Mutating an antibody Fv against a Pseudomonas carrier domain protein

The starting design was an antibody Fv, a paired VH and VL, that sat across a largely helical, acidic face of a carrier domain-containing protein from Pseudomonas. Every structure and binding effect described here was computed, and none was measured.

The target: MGLSVVEISVEAKVAYILSEYLGVSCKLESCLRIVEDLNVDSMGVVEIVVLIGEEFDIEVPPDQVARWRSVMDIINTVQDVLRR

The starting design: VH: DVQLQESGPSLVKPSQTLSLTCSVTGDTVKVSIWSWIRKFPGNRLEYMGYVFTIRLKRYNPSLKSRISITRDTSKNQYYLDLNSVTTEDTATYYCANRKRGYWGQGTLVTVSA VL: DIVLTQSPATLSVTPGNSVSLSCRASQSIIFAFHWYQQKSHESPRLLIKASLFYYSGIPSRFSGSGSGTDFTLSINSVETEDFGMYFCQQRGLFLHTFGGGTKLEIK

This is the structural model for those sequences.
């Protein structure tokens, strides 16, 4: 049996992390709002920041976290840090 | 410099609870995910689980009915409790920072009647 | 669960020679893959993160390669300080798994 090599985008990895954190099985759209649509509280944002930092091996900038409104903002933060 | 130090009994009887403490200096327990890992005789490593908050923690399914990992941020410590031990739980136990891959020196725990 | 199979279990080498250690995963590794070294009476230390990053202070004779399911740790010109255990690790989203280890010993 052959095993496949899969390239996984930052968007797909972020969506996976969030779905596992929230306990949902469906793909999360990047336009979803973190508080209003996903019901993430302030502790939840801290937990997500730690998970993102762990899985991507990055330091998530606190000033960007303060401006996060949607899943796309998380994706953009990760992409920006990885380009540096 | 970050230092992790495991402490607890070196000998535990079968059916008892194994309880270990990890004391962290040079880093803050509150801001990181912290792990317990054990090395069996014969050099096999097993990732036991991790803790960040009461809501964000995970245990190896092979241990989940027996294991609890907790933390006390005021003491800058985190803990392992493993219930109902058998001789199969004899191992060197390590605490570790999950992200940075920094481990304590390890403590050998022998489970013997 | 992802199973990591390391080979060989023991590798005997004369200092100065080069070696390669293999780790094969039962499924493609999505997030991160690491190599650890554990010398006698010491705790494991991280050598190579995600095959692309080397930790500070790791000798240049160590290199990692591979992707997907097949990963290799290479040591060019083994030195006496290199003998010990080597473990691969996959870093799944929440729980990690380790390979069974390769013992690098003097021939």
């Amino acid at each position: 049996m052959g095993l496949s090599v899969v390239e996984i985008s930052v968007e797909a990895k972020v969506a996976y992390i969030l779905s596992e954190y929230l306990g949902v099985s469906c793909k999360l759209e990047s336009c979803l709002r973190i508080v209003e649509d996903l019901n993430v509280d302030s502790m939840g944002v801290v937990e997500i920041v730690v998970l993102i930092g762990e899985e991507f091996d990055i330091e998530v900038p606190p000033d960007q976290v303060a401006r996060w409104r949607s899943v796309m903002d998380i994706i953009n933060t990760v992409q920006d840090v990885l380009r540096r | 410099d970050v230092q992790l130090q495991e402490s607890g009994p070196s000998l535990v009887k079968p059916s008892q609870t194994l309880s270990l403490t990890c004391s962290v200096t040079g880093d803050t327990v509150k801001v990181s995910i912290w792990s317990w890992i054990r090395k069996f005789p014969g050099n096999r490593l097993e990732y036991m689980g991790y803790v960040f908050t009461i809501r964000l923690k995970r245990y190896n399914p092979s241990l989940k009915s027996r294991i609890s990992i907790t933390r006390d941020t005021s003491k800058n410590q985190y803990y392992l409790d493993l219930n109902s031990v058998t001789t199969e739980d004899t191992a060197t136990y390590y605490c570790a920072n999950r992200k940075r891959g920094y481990w304590g020196q390890g403590t050998l725990v022998t489970v013997s009647a | 669960d992802i199973v990591l199979t390391q080979s060989p279990a023991t590798l005997s080498v004369t200092p100065g020679n080069s070696v390669s250690l293999s780790c094969r995963a039962s499924q493609s590794i999505i997030f991160a893959f690491h190599w650890y070294q554990q010398k006698s009476h010491e705790s494991p230390r991280l050598l190579i993160k995600a095959s692309l990053f080397y930790y500070s202070g790791i000798p240049s004779r160590f290199s990692g390669s591979g992707s997907g399911t097949d990963f290799t740790l290479s040591i060019n010109s083994v030195e006496t300080e290199d003998f010990g255990m080597y473990f691969c690790q996959q870093r799944g989203l929440f729980l990690h798994t380790f390979g069974g280890g390769t013992k690098l010993e003097i021939k």

Residues are numbered sequentially along each chain, without an antibody numbering scheme. Binder residues carry VH or VL, and all others belong to the target.

VH covered the helical stretch from target M43 to E55. VH I33, F52 and L56 supplied hydrophobic packing, while VH R55, R98 and K99 paired with acidic side chains. On the other side, VL F31 and L93 lay against target Y16 and I17, VL F94 reached target E20 and L51, and VL K49 and R91 formed salt bridges with target D57 and E54, respectively. Each mutant was built from and compared with the reference, meaning the best design up to that point.

1. The first mutant combined VH R55Q with VL S28D. VH R55, in CDR-H2, had formed salt bridges with target D41 and E47, hydrogen-bonded to Y21 and packed against M43, while VL S28 had no steady contact. According to the prediction, the pair made the binder worse at holding the target. The glutamine only grazed target Y21 and E47, and the pose shifted, with the VL aspartate meeting target V6 and VH K99 losing part of its grip. Removing a positive charge from between two carboxylates probably cost more than the new contacts returned.

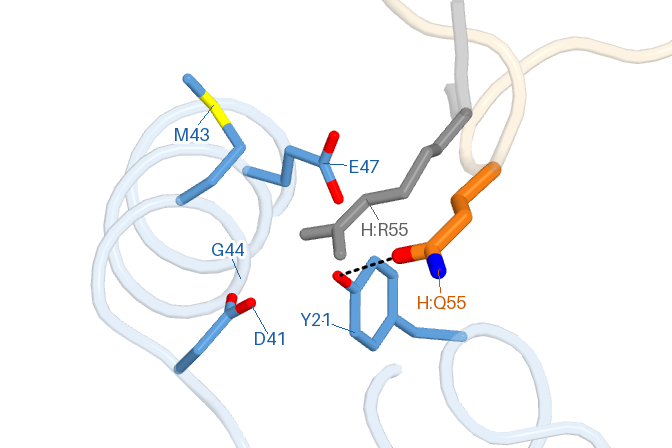
VH R55Q beside target Y21, D41, M43, G44 and E47, with the old side chain in gray, the new one in orange and target residues in blue. The close-ups each come from a single predicted structure, whose polar contacts are dashed; the discussion ignores those that don't recur across predictions.

2. VH F52E and VH L56F both altered CDR-H2. The phenylalanine had rested on target V46, E47 and V50, and the leucine on target E47 and L51. This mutant was expected to bind far less tightly than the reference. No reliable pose emerged. A glutamate would have put negative charge against two valines and next to target E47, a plausible problem, though the two mutations could not be separated.

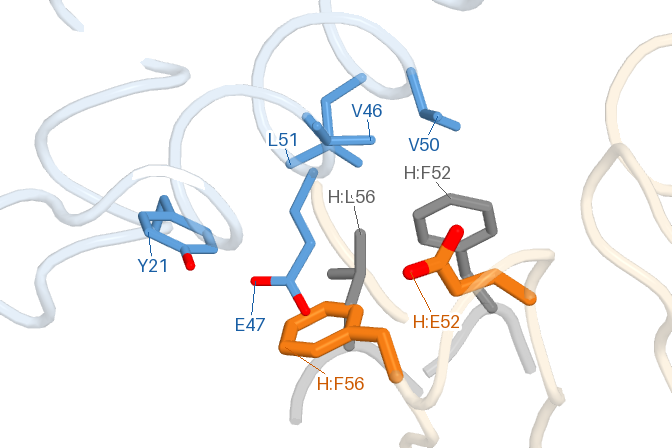
VH F52E and L56F with target Y21, V46, E47, V50 and L51.

3. Next came VH T53V, together with VL S28D. The threonine had hydrogen-bonded to target E47 and packed against it, and the serine had no lasting contact. For this pair, the forecast was much looser binding. The binder could not be placed with confidence. Valine has nearly the shape of threonine but lacks its hydroxyl, so the missing hydrogen bond was the likelier cause, especially as mutant 1 had kept a pose with VL S28D.

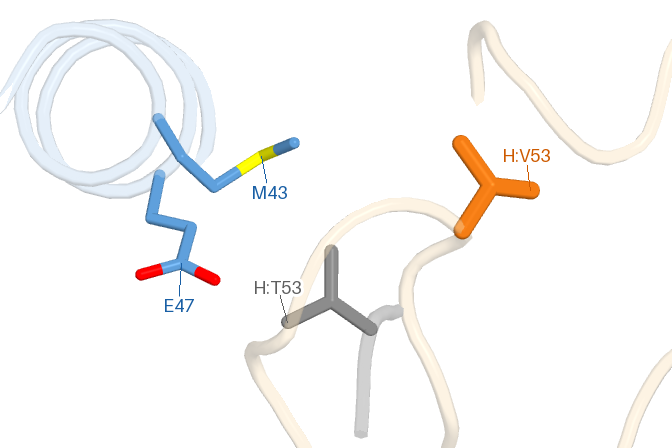
VH T53V near target M43 and E47, with the mutant laid onto the reference pose.

4. This mutant carried VH I33T, VH L56I and VL G92D. VH I33, in CDR-H1, had packed on target V50 and E54, VH L56 had covered E47 and L51, and VL G92 had just brushed E55. Against the reference, the trio was computed to be far weaker. Its pose was too uncertain to read contacts from. Threonine offers less hydrophobic surface, and an aspartate near target E55 could be repelled, but neither explanation was isolated.

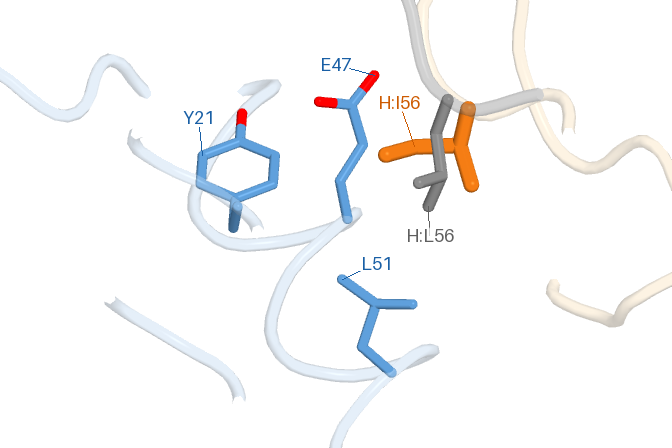
VH L56I with target Y21, E47 and L51.

5. VH F52N was paired with VL F31W, changing an aromatic residue on each chain. VH F52 had covered target V46, E47 and V50, while VL F31, in CDR-L1, had nestled among target K13, Y16, I17 and E55. These mutations were expected to lower affinity sharply. No dependable pose was found. Asparagine may have been too small and polar for the valines, and tryptophan may have been too bulky for its site.

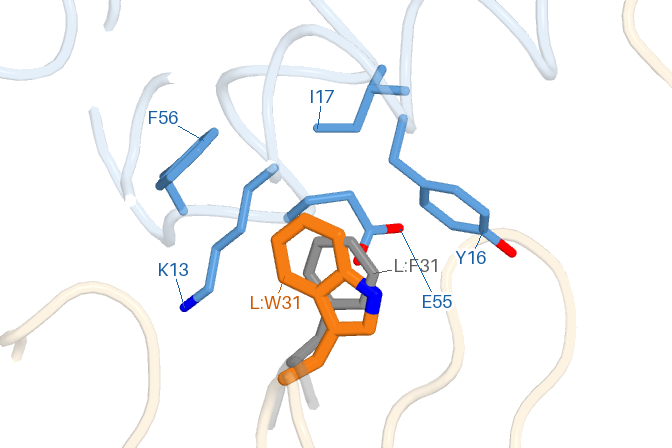
VL F31W among target K13, Y16, I17, E55 and F56, with the mutant laid onto the reference pose.

6. VH I33D, VH F52L and VL F94I came together. VH I33 and F52 had both touched target V50, and VL F94, in CDR-L3, had spanned target E20 and L51. The prediction left this binder much worse at holding the target. It had no trustworthy placement. The aspartate was a natural suspect, since it would sit between a hydrophobic valine and acidic target E54, but two aromatic rings had also gone.

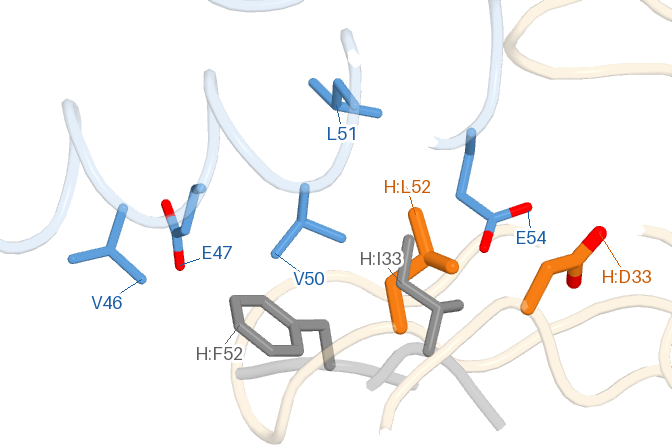
VH F52L and I33D with target V46, E47, V50, L51 and E54.

7. VH L56F and VL F94V changed two residues that had shared target L51, with the leucine also touching E47 and the phenylalanine E20. The mutant was predicted to bind far less tightly than the reference. The model settled on no clear pose. Both replacements were hydrophobic, which suggested that shape mattered around target L51 as well as greasiness.

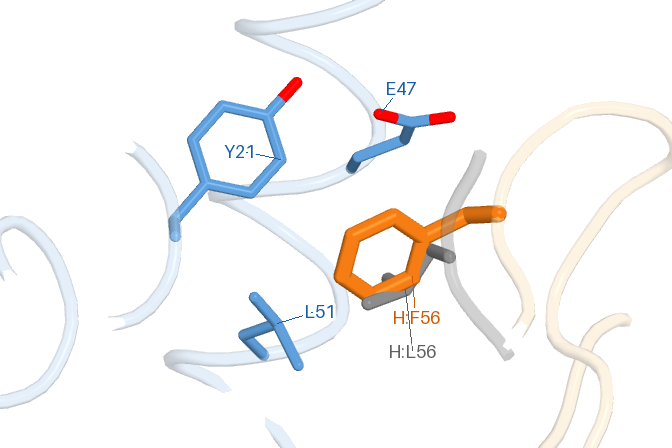
VH L56F with target Y21, E47 and L51.

8. VH R55Y was combined with VL L93I. The arginine had bridged target D41 and E47, and the CDR-L3 leucine had packed against target Y16, I17, E20 and E55. Here the computed result was a much looser hold. The pose was unresolved. Tyrosine, like the earlier glutamine, cannot make salt bridges, and isoleucine branches closer to the backbone than leucine, so either could have contributed.

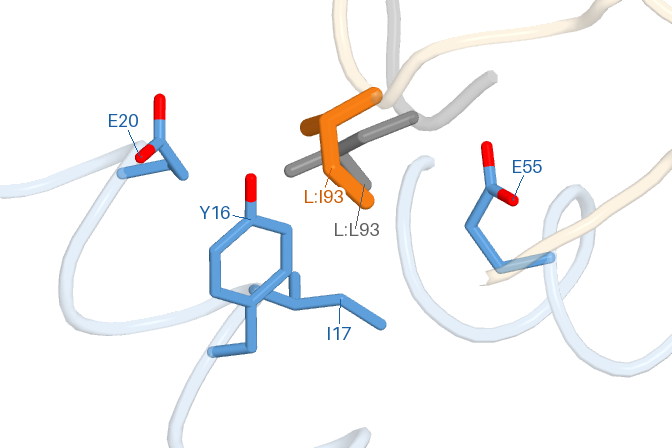
VL L93I with target Y16, I17, E20 and E55.

9. This mutant brought together VH I33F, VH L56I and VL S28E. The VH residues had lain along the same target helix, the isoleucine on V50 and E54 and the leucine on E47 and L51, while the serine had no steady partner. Compared with the reference, predicted binding was far weaker. No convincing pose was obtained. Larger, smaller and charged replacements for VH I33 had now all appeared in poor mutants, hinting at a snug site, although always alongside other mutations.

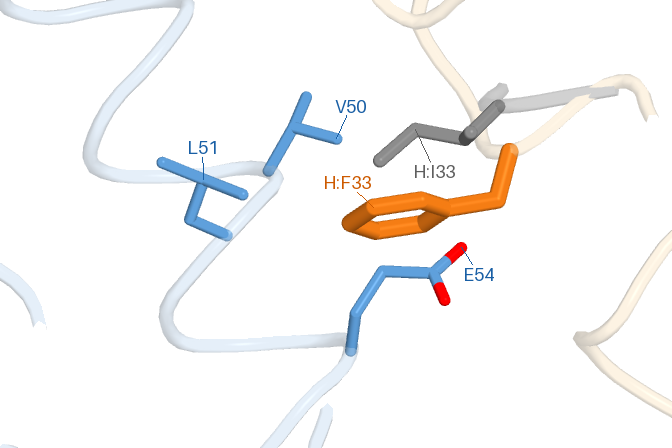
VH I33F near target V50, L51 and E54, with the mutant laid onto the reference pose.

10. VH R58F, VL S28R and VL F94T were tried together. VH R58 had grazed target E20, VL S28 had no regular contact, and VL F94 had packed on target E20 and L51. The combination was expected to lower affinity. None of the new side chains held a steady contact, and the pose shifted so that VL L93 left target Y16 and picked up L51. Loss of the VL F94 ring seemed the simplest explanation, as it had made the only substantial contacts of the three.

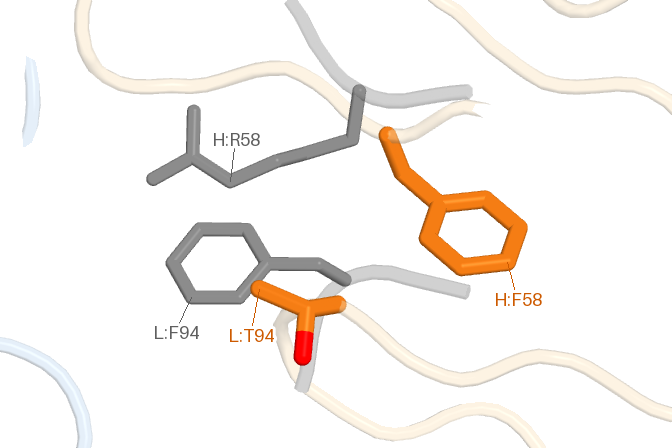
VL F94T and VH R58F, with the old binder laid onto the new pose and no target residue near enough to draw.

11. VH I54E and VL L52S replaced hydrophobic residues in CDR-H2 and CDR-L2. Neither had touched the target steadily. According to the prediction, they made the binder better at holding the target, and both were carried into a new reference. The glutamate and serine made no steady contacts either, so contacts did not explain the gain. Polar side chains may simply have suited these loop positions better.

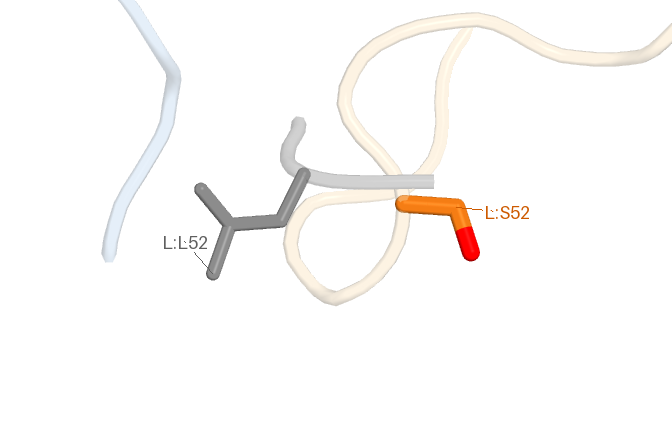
VL L52S, with no target residue near enough to draw.

12. VH V31N, VH R100K and VL Y55H followed. The CDR-H1 valine had lightly touched target V50, while the CDR-H3 arginine and CDR-L2 tyrosine had no consistent contact. This mutant was expected to bind more tightly than the reference and took its place, keeping all three mutations. The asparagine still only skimmed target V50, and the lysine and histidine found no steady partners. The contacts gave no clear reason for the improvement.

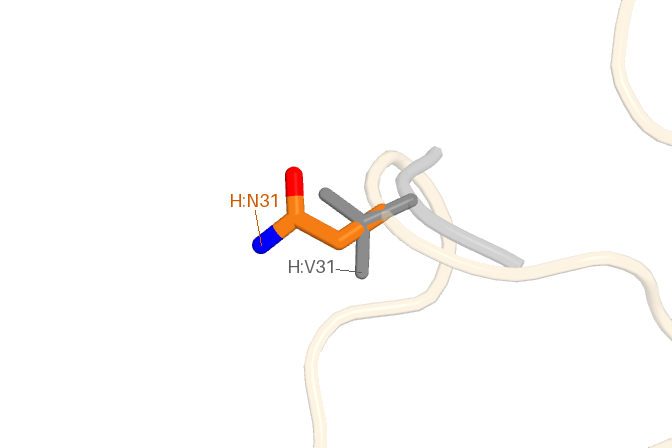
VH V31N, with no target residue near enough to draw.

13. VH F52L was joined by VL I30D and VL F94S. VH F52 had covered target V46, E47 and V50, and VL F94 had met E20 and L51. VL I30 had packed on target I8 and made a backbone hydrogen bond to K13. For this set, the model gave looser binding than the reference. The leucine no longer reached target V46, the aspartate kept the backbone bond but lost I8, and the serine made no steady contact. The pose shifted, gaining a salt bridge from VL R91 to target E54 but losing the one from VH R98 to E55. Thinner hydrophobic packing probably accounted for the decline.

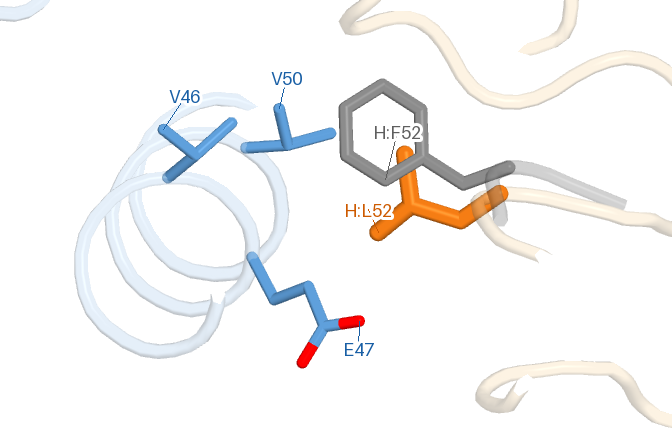
VH F52L with target V46, E47 and V50.

14. VH T53S was paired with VL A32S. The threonine had both packed on and hydrogen-bonded to target E47, and the alanine had no steady contact. Measured against the reference only by computation, binding was about equivalent, and the mutations were not kept. The VH serine preserved the hydrogen bond without the packing. The VL serine brushed target V5, and VL I29 and F71 picked up contacts with target V6 and L3. Set beside the valine in mutant 3, this suggested that the hydroxyl mattered more than the methyl at VH position 53.

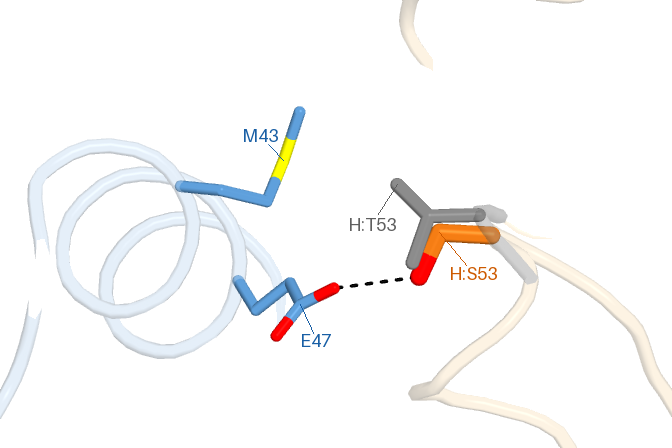
VH T53S with target M43 and E47.

15. This mutant combined VH F52T, VH L56Y and VL F94R. The original residues had formed a hydrophobic cover over target V46, E47, V50 and L51, extending to E20. The mutations were expected to reduce affinity greatly. The threonine held only target V50, the arginine scarcely reached E20, and VL I30 lost its backbone bond to K13. The tyrosine kept the leucine's contacts and added target Y21, but that apparently could not make up for the loss of both phenylalanines.

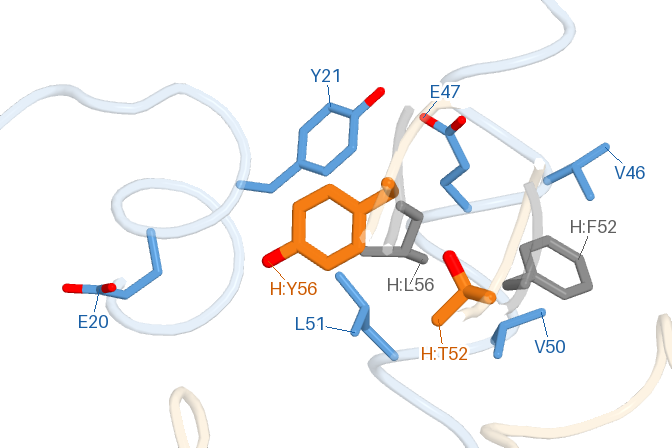
VH L56Y and F52T with target E20, Y21, V46, E47, V50 and L51.

16. VH S32Q came with VL I30G and VL L93G. The serine had no steady contact, VL I30 had leaned on target I8, and VL L93 had packed against target Y16, I17, E20 and E55. The prediction made this binder far worse at holding the target. The glutamine found no partner, VL G30 kept only the backbone bond to target K13, and VL G93 barely met Y16 and E55. VH F52, T53 and K99 also lost packing. Glycine probably left gaps and made the loops more flexible, with effects that reached VH.

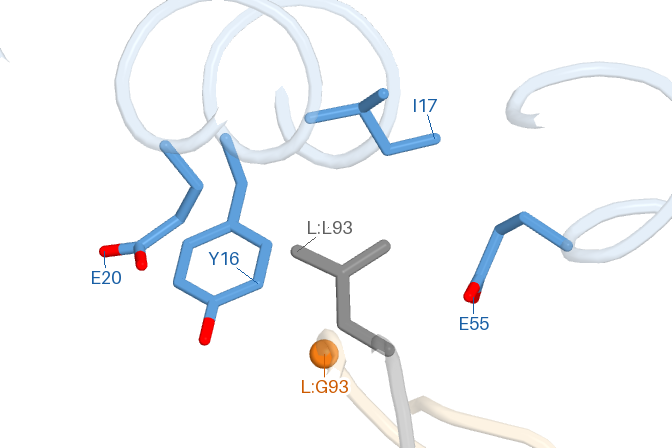
VL L93G with target Y16, I17, E20 and E55.

The best design overall was mutant 12, carrying VH V31N, I54E and R100K with VL L52S and Y55H. It was predicted to bind far better than the start, with moderate confidence in the modelled interface.

The final design: VH: DVQLQESGPSLVKPSQTLSLTCSVTGDTVKNSIWSWIRKFPGNRLEYMGYVFTERLKRYNPSLKSRISITRDTSKNQYYLDLNSVTTEDTATYYCANRKKGYWGQGTLVTVSA VL: DIVLTQSPATLSVTPGNSVSLSCRASQSIIFAFHWYQQKSHESPRLLIKASSFYHSGIPSRFSGSGSGTDFTLSINSVETEDFGMYFCQQRGLFLHTFGGGTKLEIK

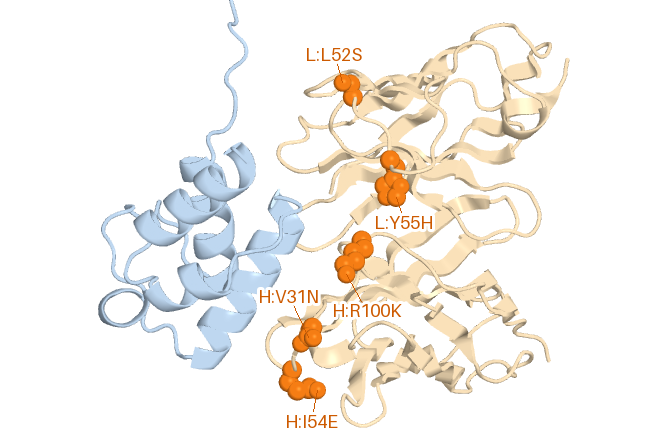
The whole final complex, with the target in pale blue, the binder in pale orange and side chains that differ from the start as orange spheres.

Because mutations always came in groups, the lessons for individual positions were inferences. The predictions favored keeping the hydrophobic core: phenylalanines at VH 52 and VL 94, isoleucine at VH 33 and leucine at VH 56 over target V46, V50 and L51, with VL I30, F31 and L93 covering target I8, Y16 and I17. They also favored arginine at VH 55 for target D41 and E47, and a small hydroxyl-bearing residue at VH 53 for E47. VH R98, VH K99 and VL K49 supplied positive charge for target E54, E55, D57 and E59, though they were never varied.

The changes to avoid were shrinking or reshaping the core side chains, removing the charge or hydroxyl facing target E47, and placing acids in the hydrophobic patches. The predicted gains came from mostly polar replacements at positions with little or no target contact, with that core left intact.